Engineer: The target is an ABM domain-containing protein from Hyphomicrobiales. The site mixes exposed helix backbone and hydrophobic side chains with charged lysines and aspartates. How does a nanobody cover such a surface without stranding polar groups away from water?

Target: MQSKVIELVSFSLKPSADPGAFLSDNAAVEAFCRGQEGFVSRRLSRDDNGGWVDCVEWESMEAAQAAAKAIGKAEGVGPWLAAIDMDGLAMRHLTVQAAL

Starting nanobody: QVQLVESGGGLVQAGGSLRLSCAASGFDDDIYLPYWYRQAPGKEREWVAAILDGFNKTEYADSVKGRFTISRDNAKNTVYLQMNSLKPEDTAVYYCYVFDDGPYWGQGTQVTVSA

The two are predicted to dock like this:
Amino acid sequence: MQSKVIELVSFSLKPSADPGAFLSDNAAVEAFCRGQEGFVSRRLSRDDNGGWVDCVEWESMEAAQAAAKAIGKAEGVGPWLAAIDMDGLAMRHLTVQAAL
Amino acid sequence: QVQLVESGGGLVQAGGSLRLSCAASGFDDDIYLPYWYRQAPGKEREWVAAILDGFNKTEYADSVKGRFTISRDNAKNTVYLQMNSLKPEDTAVYYCYVFDDGPYWGQGTQVTVSA
């Protein structure tokens, strides 16, 4: 039985980016995730200070790593990625130790 | 072992040009998203340019649009920033950044533009 993995990505948008457009462009990322082997669930969240967290659950570390390598070439995700300020972007892959 | 090595920085007079290079190694295929960032003294690092969706879509910060050009040589796995019509305000450390299976930063190269 493979341990599930949480991919936790924190970031801010570029000052010029429109959060509404970013959420509209997110549809391409949803399609990408649904097509990836081992995808379980995703929650894209925002705090009150303009911080964003993309929290994705994968069936395995291998699935999470393959998806991270593939997203940059996925059809239609370019505008979504273009809105992100990569300075300060942090990505962690966390092996689930306990769940309810 | 992913590595990004920038080169081509230096001192140039206003109105001049420089070409920065970022040699990328350790990637197991051609999957990455190349970016240039810069940090002027006492300021936060800011985005300058990116290549998205391969070669067909380049994006630039408004402050450099029309003066800077990002490009890529796939055979050399190298990313370039051609900087023309340089201004003293362009003085900064320039960083190459690649997102592949995660974020990767180069060490930066200094560009100084004298009046």
């Amino acid at each position: 039985m493979q341990s599930k993995v949480i991919e936790l990505v924190s970031f801010s948008l570029k000052p010029s980016a429109d959060p509404g457009a970013f959420l509209s462009d997110n549809a391409a990322v949803e399609a990408f995730c649904r097509g990836q082997e081992g995808f379980v669930s995703r929650r894209l969240s925002r705090d009150d200070n303009g911080g964003w967290v993309d929290c994705v659950e994968w069936e395995s570390m291998e699935a999470a790593q393959a998806a991270a390598k593939a997203i940059g070439k996925a059809e239609g995700v370019g505008p979504w990625l273009a809105a992100i300020d990569m300075d300060g972007l942090a990505m962690r892959h966390l092996t689930v130790q306990a769940a309810l | 072992q992913v590595q990004l090595v920038e080169s081509g920085g230096g001192l140039v007079q206003a109105g001049g040009s420089l070409r920065l290079s970022c040699a990328a190694s350790g990637f197991d295929d051609d999957i990455y998203l190349p970016y240039w960032y810069r940090q002027a003294p006492g300021k936060e690092r800011e985005w300058v340019a990116a290549i998205l969706d391969g070669f067909n879509k380049t994006e630039y910060a408004d402050s450099v649009k029309g003066r800077f050009t990002i490009s890529r040589d796939n055979a050399k796995n190298t990313v370039y920033l051609q900087m023309n019509s340089l201004k003293p305000e362009d003085t900064a450390v320039y960083y190459c950044y690649v997102f592949d299976d995660g974020p990767y930063w180069g060490q930066g190269t200094q560009v100084t533009v004298s009046a």

Analyst: It has to match both shape and chemistry. All structures and outcomes here are computed, and real binding may differ. Numbering is sequential along each chain, not an antibody scheme.

At the start, binder Asp28 and Asp100 form salt bridges with target Lys69. Binder Leu33 and Leu52 lie against a helical stretch, while Tyr35, Tyr37, Arg45, Tyr97 and Trp105 gather around the target loop holding Met86 and Asp87. Mutations are always in the binder, and each mutant is compared with the reference, the best design so far.

Engineer: Will the target be bound less tightly after Ile31 to Arg, Tyr35 to Phe, Leu52 to Arg and Gly102 to Phe?

Analyst: Yes, far less tightly, by prediction. Leu52 in CDR2 rests on target Ala82, and Tyr35 in CDR1 on target Met86. A long, charged arginine may suit the former contact poorly, but the mutant has no reliable placement to check that against.

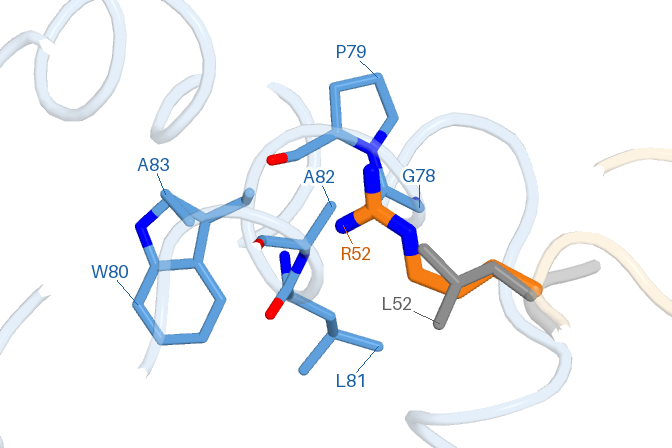
Leu52 to Arg near target Gly78, Leu81 and Ala82, overlaid on the reference pose, with the old side chain gray, the new one orange and target residues blue. These views use one predicted model apiece and draw its polar contacts as dashes; the text counts only contacts that most of the models share.

Engineer: Do Asp28 to Tyr and Tyr35 to Ile make this a weaker binder?

Analyst: Yes, a much weaker one in the model. Ile35 still touches target Met86, but Tyr28 finds no lasting partner, and both salt bridges to target Lys69 disappear. Binder Leu33 also leaves target Gly72. A new contact between binder Phe55 and target Gly76 apparently cannot compensate.

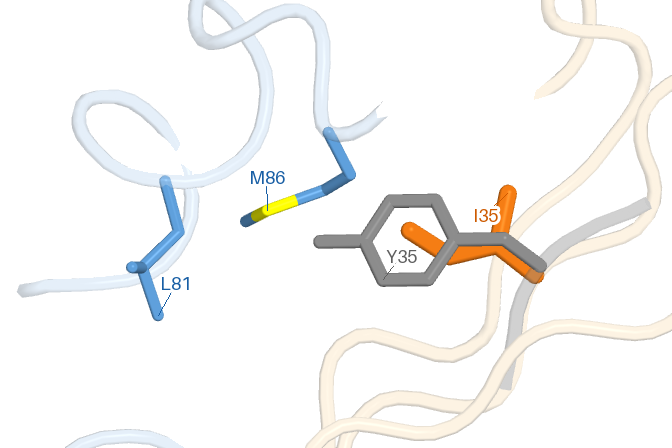
Tyr35 to Ile beside target Leu81 and Met86.

Engineer: Should Lys57 to Leu with Asp101 to Gly be avoided?

Analyst: Yes, predicted binding drops sharply with this pair. Lys57 in CDR2 has no stable target contact, while Asp101 in CDR3 leans on target Lys69. Glycine removes that side chain and loosens the loop, but the mutant's position is too uncertain to blame either change.

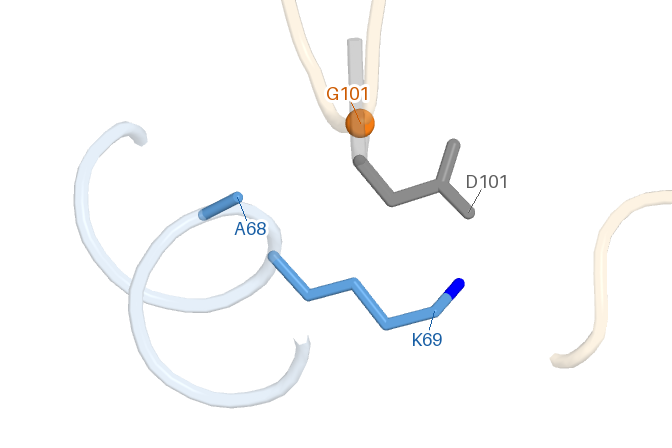
Asp101 to Gly near target Ala68 and Lys69, overlaid on the reference pose.

Engineer: Are Ile31 to Asp, Leu33 to Gly, Asp53 to Asn and Tyr97 to Leu bad news for binding?

Analyst: Yes, very bad news, as modelled. Leu33 in CDR1 covers target Gly72 and Leu81, and Tyr97 in CDR3 meets target Met86. Shrinking both plausibly removes hydrophobic support from two parts of the site, though no dependable complex emerges.

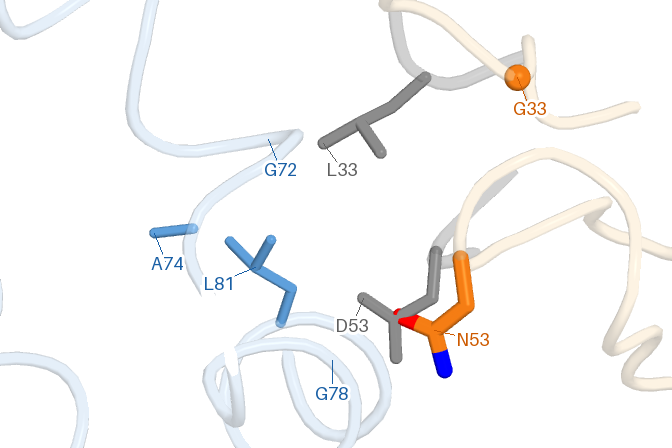
Asp53 to Asn and Leu33 to Gly near target Gly72, Ala74, Gly78 and Leu81, overlaid on the reference pose.

Engineer: Is a mutant with Leu33 to Phe, Tyr35 to Phe, Tyr97 to Arg and Pro103 to Leu better, worse or the same?

Analyst: Far worse, the prediction says. All four original residues touch hydrophobic target side chains: Leu81, Met86 or Leu89. Arginine could put a charge against Met86, and losing proline could reshape CDR3. The binding mode is unresolved, so these remain guesses.

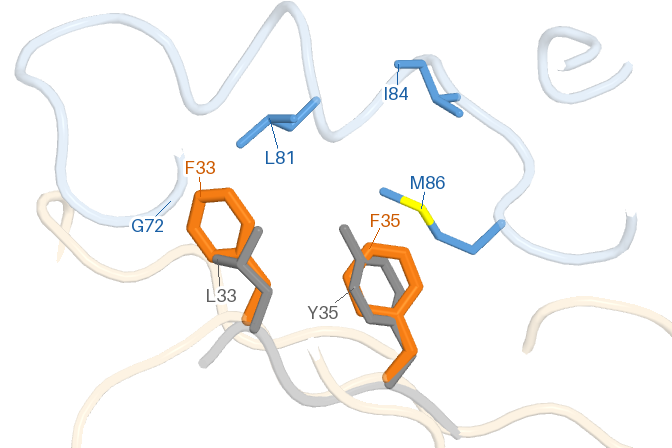
Leu33 to Phe and Tyr35 to Phe near target Gly72, Leu81 and Met86, overlaid on the reference pose.

Engineer: Claim: Leu52 to Asn with Asp100 to Asn beats the reference. Agree or disagree?

Analyst: Disagree; predicted binding is about equal, and the reference stays. Asn52 trades the contact with target Ala82 for a hydrogen bond to the target's Gly78 backbone. Asn100 gives up the salt bridge and only grazes target Ala68 and Lys69. Either that bridge is worth little or the new bond offsets it.

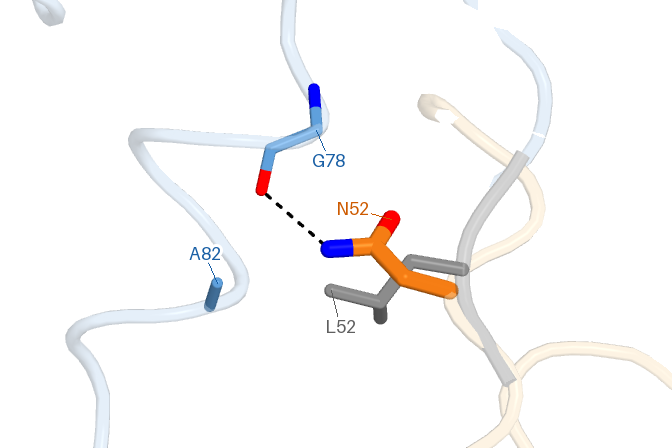
Leu52 to Asn beside target Gly78 and Ala82.

Engineer: Will binding be looser after Asp30 to Glu, Leu33 to Ile, Leu52 to Glu and Asp100 to Ser?

Analyst: Yes, it is expected to be much looser. Ile33 keeps target Gly72 but no longer reaches Leu81, and Ser100 loses the bridge to target Lys69. Glu52 hydrogen-bonds to the target's Ala82 backbone, perhaps too little return for taking a charge out of water. Position 30 remains without a partner.

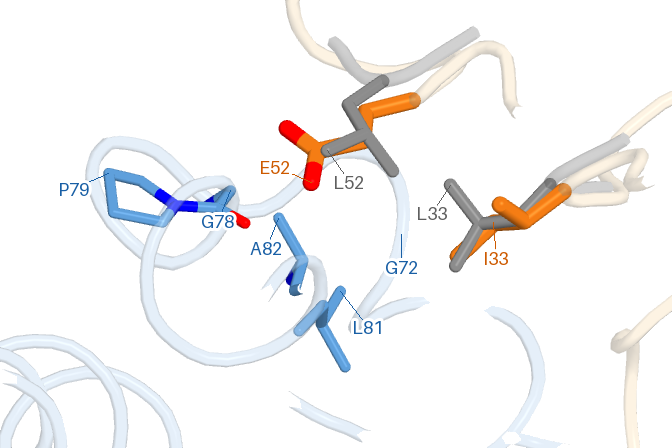
Leu52 to Glu and Leu33 to Ile beside target Gly72, Gly78, Leu81 and Ala82.

Engineer: Do Tyr35 to Trp and Leu52 to Ile weaken the binder?

Analyst: Yes, it is predicted to be weaker. Trp35 keeps target Met86 and adds Lys14, while Ile52 keeps target Ala82 and adds Gly78. Those contacts don't explain the decline: touching more of the target need not mean fitting it better.

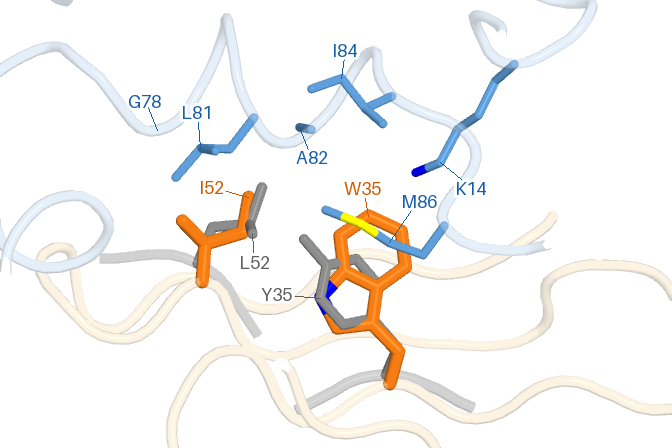
Tyr35 to Trp and Leu52 to Ile beside target Lys14, Gly78, Ala82 and Met86.

Engineer: Should we avoid combining Ile31 to Asp, Leu52 to Gly, Tyr97 to Met and Asp100 to Glu?

Analyst: Yes, computed binding falls steeply. Glu100 preserves the charge facing target Lys69, but Gly52 has no side chain to offer target Ala82, and Met97 replaces a rigid ring beside target Met86 with a flexible chain. Lost packing is a possible cause, although the model cannot place this mutant with confidence.

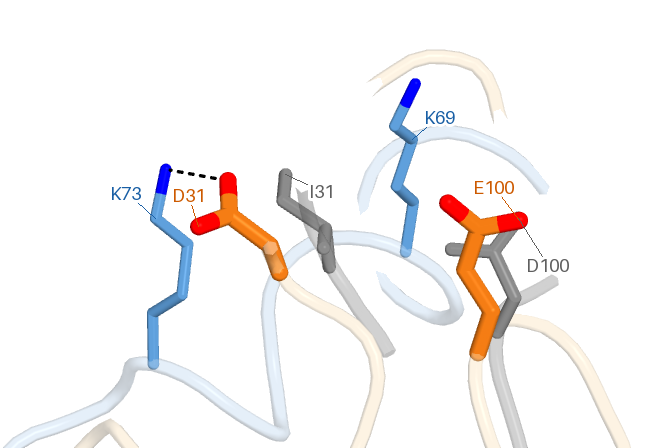
Asp100 to Glu and Ile31 to Asp near target Lys69 and Lys73.

Engineer: Is Tyr35 to Trp with Asp101 to Val bad news?

Analyst: Yes, the predicted loss is large. Trp35 again adds bulk by target Met86, and valine puts a branched, nonpolar group where aspartate met target Lys69. Both Trp35 mutants fare poorly, which casts suspicion on the larger ring without isolating it. This one has no trustworthy pose.

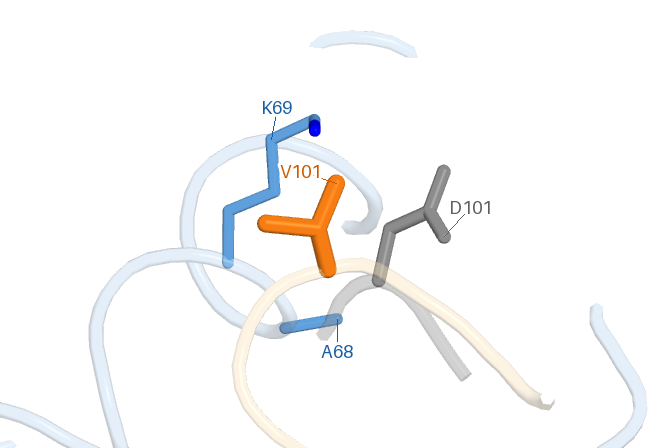
Asp101 to Val near target Ala68 and Lys69, overlaid on the reference pose.

Engineer: How does Tyr35 to Ile, Lys57 to Met, Tyr97 to Glu and Phe99 to Trp compare: better, worse or the same?

Analyst: Much worse in the model. Both tyrosines against target Met86 go, one replaced by an acid, and the CDR3 ring against target Met91 grows. That could disrupt both methionine contacts, but the mutant settles into no clear arrangement.

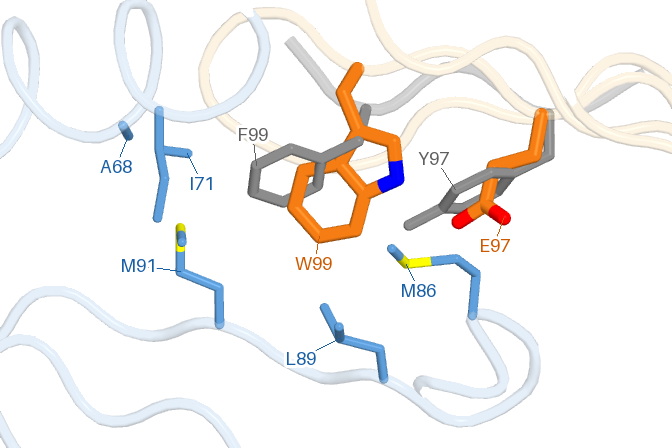
Phe99 to Trp and Tyr97 to Glu near target Met86, Leu89 and Met91, overlaid on the reference pose.

Engineer: Claim: Phe55 to Met with Asp100 to Tyr makes a better binder. Agree or disagree?

Analyst: Agree, it is predicted to bind better, and it becomes the reference. Tyr100 packs against target Lys69 in place of the salt bridge. Lysine has a long hydrocarbon stem that a ring can cover, and binder Asp28 can still pair with its charge. Position 55 in CDR2 has no lasting contact either way, so Tyr100 is the likelier cause, though it isn't tested alone.

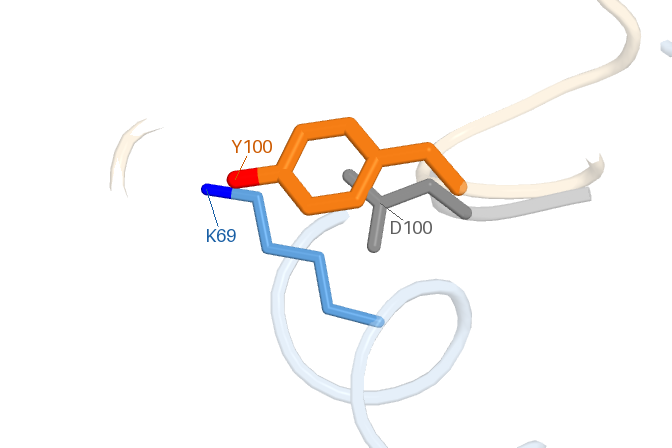
Asp100 to Tyr beside target Lys69.

Engineer: Will the target be held less tightly after Pro34 to Met and Met55 to Asp?

Analyst: No, more tightly, by prediction, so both carry into the new reference. Where Met55 made no steady contact, Asp55 hydrogen-bonds to the backbone of target Gly76 and Gly78. Glycines leave backbone accessible, and a short carboxylate suits exposed amide groups. Binder Phe99 also gains target Ala68. Met34 has no contact of its own, but replacing proline could alter CDR1.

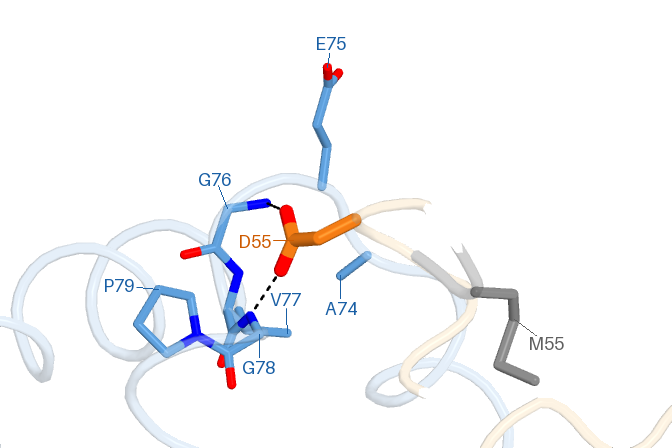
Met55 to Asp beside target Gly76, Val77 and Gly78, with the earlier binder overlaid on the mutant's pose.

Engineer: Do Asp28 to Phe, Leu52 to Asn, Gly54 to Arg and Tyr100 to Phe give a weaker binder?

Analyst: Yes, far weaker, as computed. Phe100 still covers target Lys69, but Phe28 cannot pair with its charge. Asn52 abandons target Gly78 and Ala82 to bond with Gly72, whose backbone was the partner of binder Gly54. Arg54 gains a salt bridge to target Glu75 and a bond to the Lys73 backbone, while binder Phe99 loses target Ala68. The new polar contacts seem not to repay the losses.

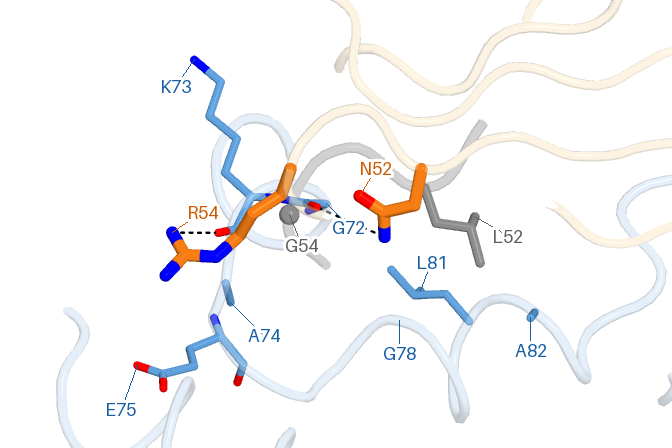
Gly54 to Arg and Leu52 to Asn beside target Gly72, Lys73, Glu75, Gly78 and Ala82.

Engineer: Should the set Tyr32 to Leu, Leu33 to Val, Leu52 to Ile and Phe99 to His be avoided?

Analyst: Yes, expected binding drops heavily. In the reference, Tyr32, Leu33 and Leu52 line the target surface from Gly72 to Ala82, and Phe99 meets target Ala68, Leu89 and Met91. Valine shortens the reach and histidine adds polarity at a greasy patch. Either might hurt, but there is no credible complex to inspect.

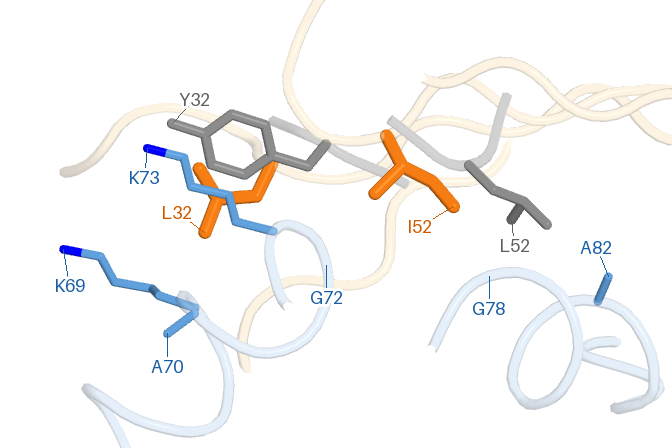
Tyr32 to Leu and Leu52 to Ile near target Gly72, Lys73, Gly78 and Ala82.

Engineer: Is Asp53 to Glu with Phe99 to Tyr bad news for binding?

Analyst: Yes, severely so in the prediction. Tyr99 retains target Met91 but loses Ala68 and Leu89, suggesting that the added hydroxyl fits this nonpolar patch badly. Asp53 only brushed target Gly72 and Glu53 has no lasting contact, though an indirect effect on CDR2 is possible.

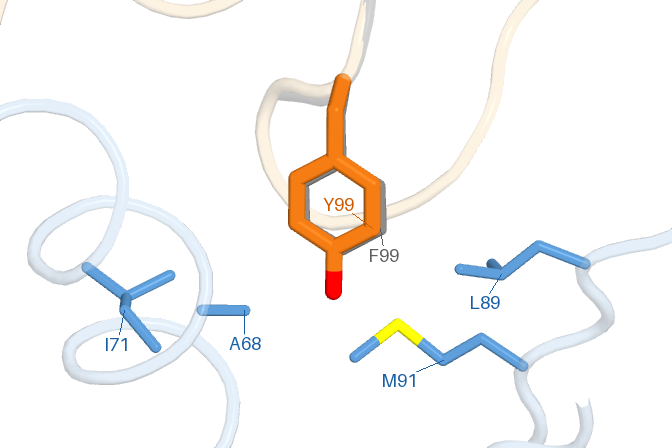
Phe99 to Tyr beside target Ala68, Ile71, Leu89 and Met91.

Engineer: Is Leu33 to Asp with Asp55 to Gln better, worse or the same?

Analyst: Far worse, as modelled. Asp33 loses target Leu81 and scarcely meets Gly72, as one might expect of a charge on a nonpolar surface. Gln55 bonds to the target backbone at Gly72, Ala74 and Gly78, but loses Gly76. Binder Asp28, Tyr32 and Leu52 also lose contacts, so the disturbance spreads beyond the mutated residues.

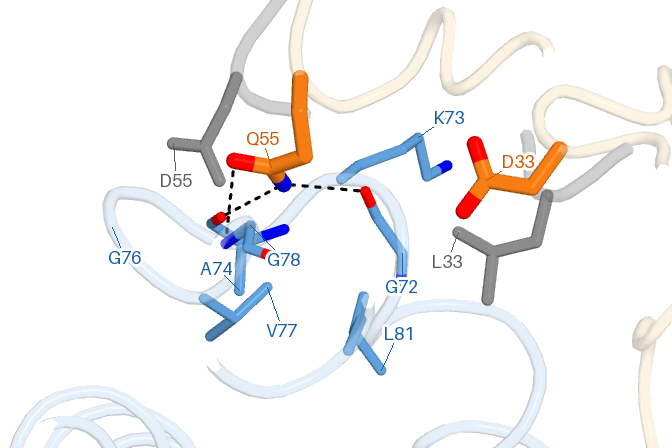
Asp55 to Gln and Leu33 to Asp beside target Gly72, Ala74, Gly76, Gly78 and Leu81.

Engineer: Claim: Tyr32 to Gly, Asp53 to Thr, Thr58 to Ile and Asp101 to Gly improve on the reference. Agree or disagree?

Analyst: Agree, predicted binding is better, and all four enter the reference. Gly101 swaps contact with target Lys69 for a backbone-to-backbone hydrogen bond with target Ala68. Binder Phe99 moves from target Ala68 to Ile71. Gly32 gives up most contact with target Gly72 and Lys73, while binder Asp29 gains a salt bridge to Lys73. Thr53 and Ile58 make little or no contact.

Removing side chains may let the loops settle closer. But Gly101 fared badly alongside Leu57, so any benefit may depend on the surrounding sequence.

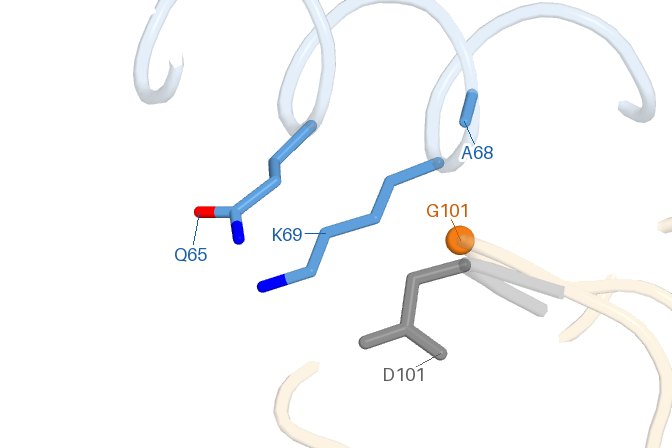
Asp101 to Gly beside target Gln65, Ala68 and Lys69.

Engineer: Will the target be bound less tightly after Asp55 to Ser and Phe99 to Met?

Analyst: Yes, much less tightly in the model. Ser55 loses the bonds to target Gly76 and Gly78, and Met99 keeps target Leu89 but not Ile71 or Met91. Binder Leu33, Leu52 and Gly54 also lose contacts. New hydrogen bonds from binder Asp30 to target Lys73 and binder Tyr35 to target Leu81 appear insufficient.

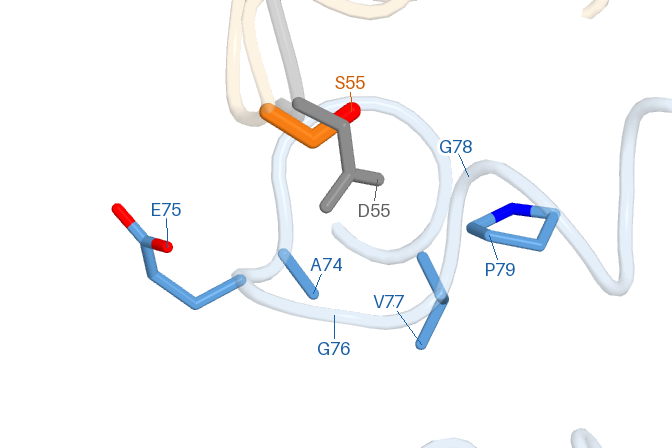
Asp55 to Ser beside target Gly76, Val77 and Gly78.

Engineer: Which design comes out best, and what does this target want?

Analyst: The best carries Gly32, Met34, Thr53, Asp55, Ile58, Tyr100 and Gly101. It is predicted to bind far better than the start, with a confidently modelled interface.

Final nanobody: QVQLVESGGGLVQAGGSLRLSCAASGFDDDIGLMYWYRQAPGKEREWVAAILTGDNKIEYADSVKGRFTISRDNAKNTVYLQMNSLKPEDTAVYYCYVFYGGPYWGQGTQVTVSA

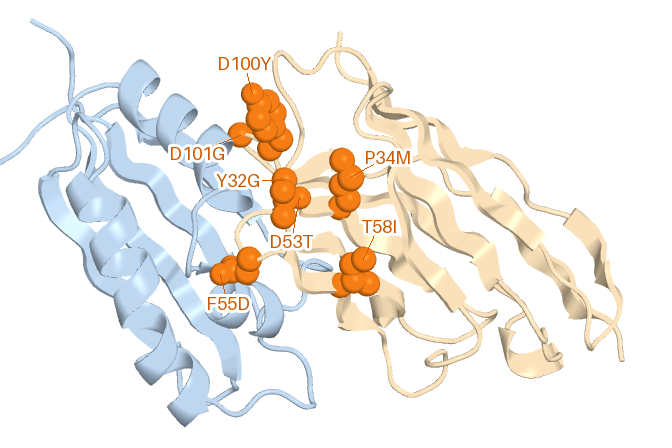
The final complex, with the target pale blue, the binder pale orange and side chains that differ from the start as orange spheres.

The predictions favor a hydrophobic center: binder Leu33 on target Gly72 and Leu81, Tyr35 and Tyr97 on target Met86, and Phe99 against target Ile71, Leu89 and Met91. Binder Leu52 suits target Gly78 and Ala82, although asparagine is tolerated there in one mutant. Framework Tyr37, Arg45 and Trp105 hold the target loop around Asp87, but are never varied.

Around that center, they favor short acids at binder positions 28 and 29 for target Lys69 and Lys73, and a ring at 100 along Lys69. Exposed target backbone is matched by binder Asp55 and by glycines at 54 and 101.

They argue against replacing binder Leu33, Tyr35, Tyr97 or Phe99, even conservatively, against aromatics at 28, and against giving up Asp55 once it is in place. Extra contacts alone are no guide. Since every mutant combines mutations, these preferences are inferences from combinations.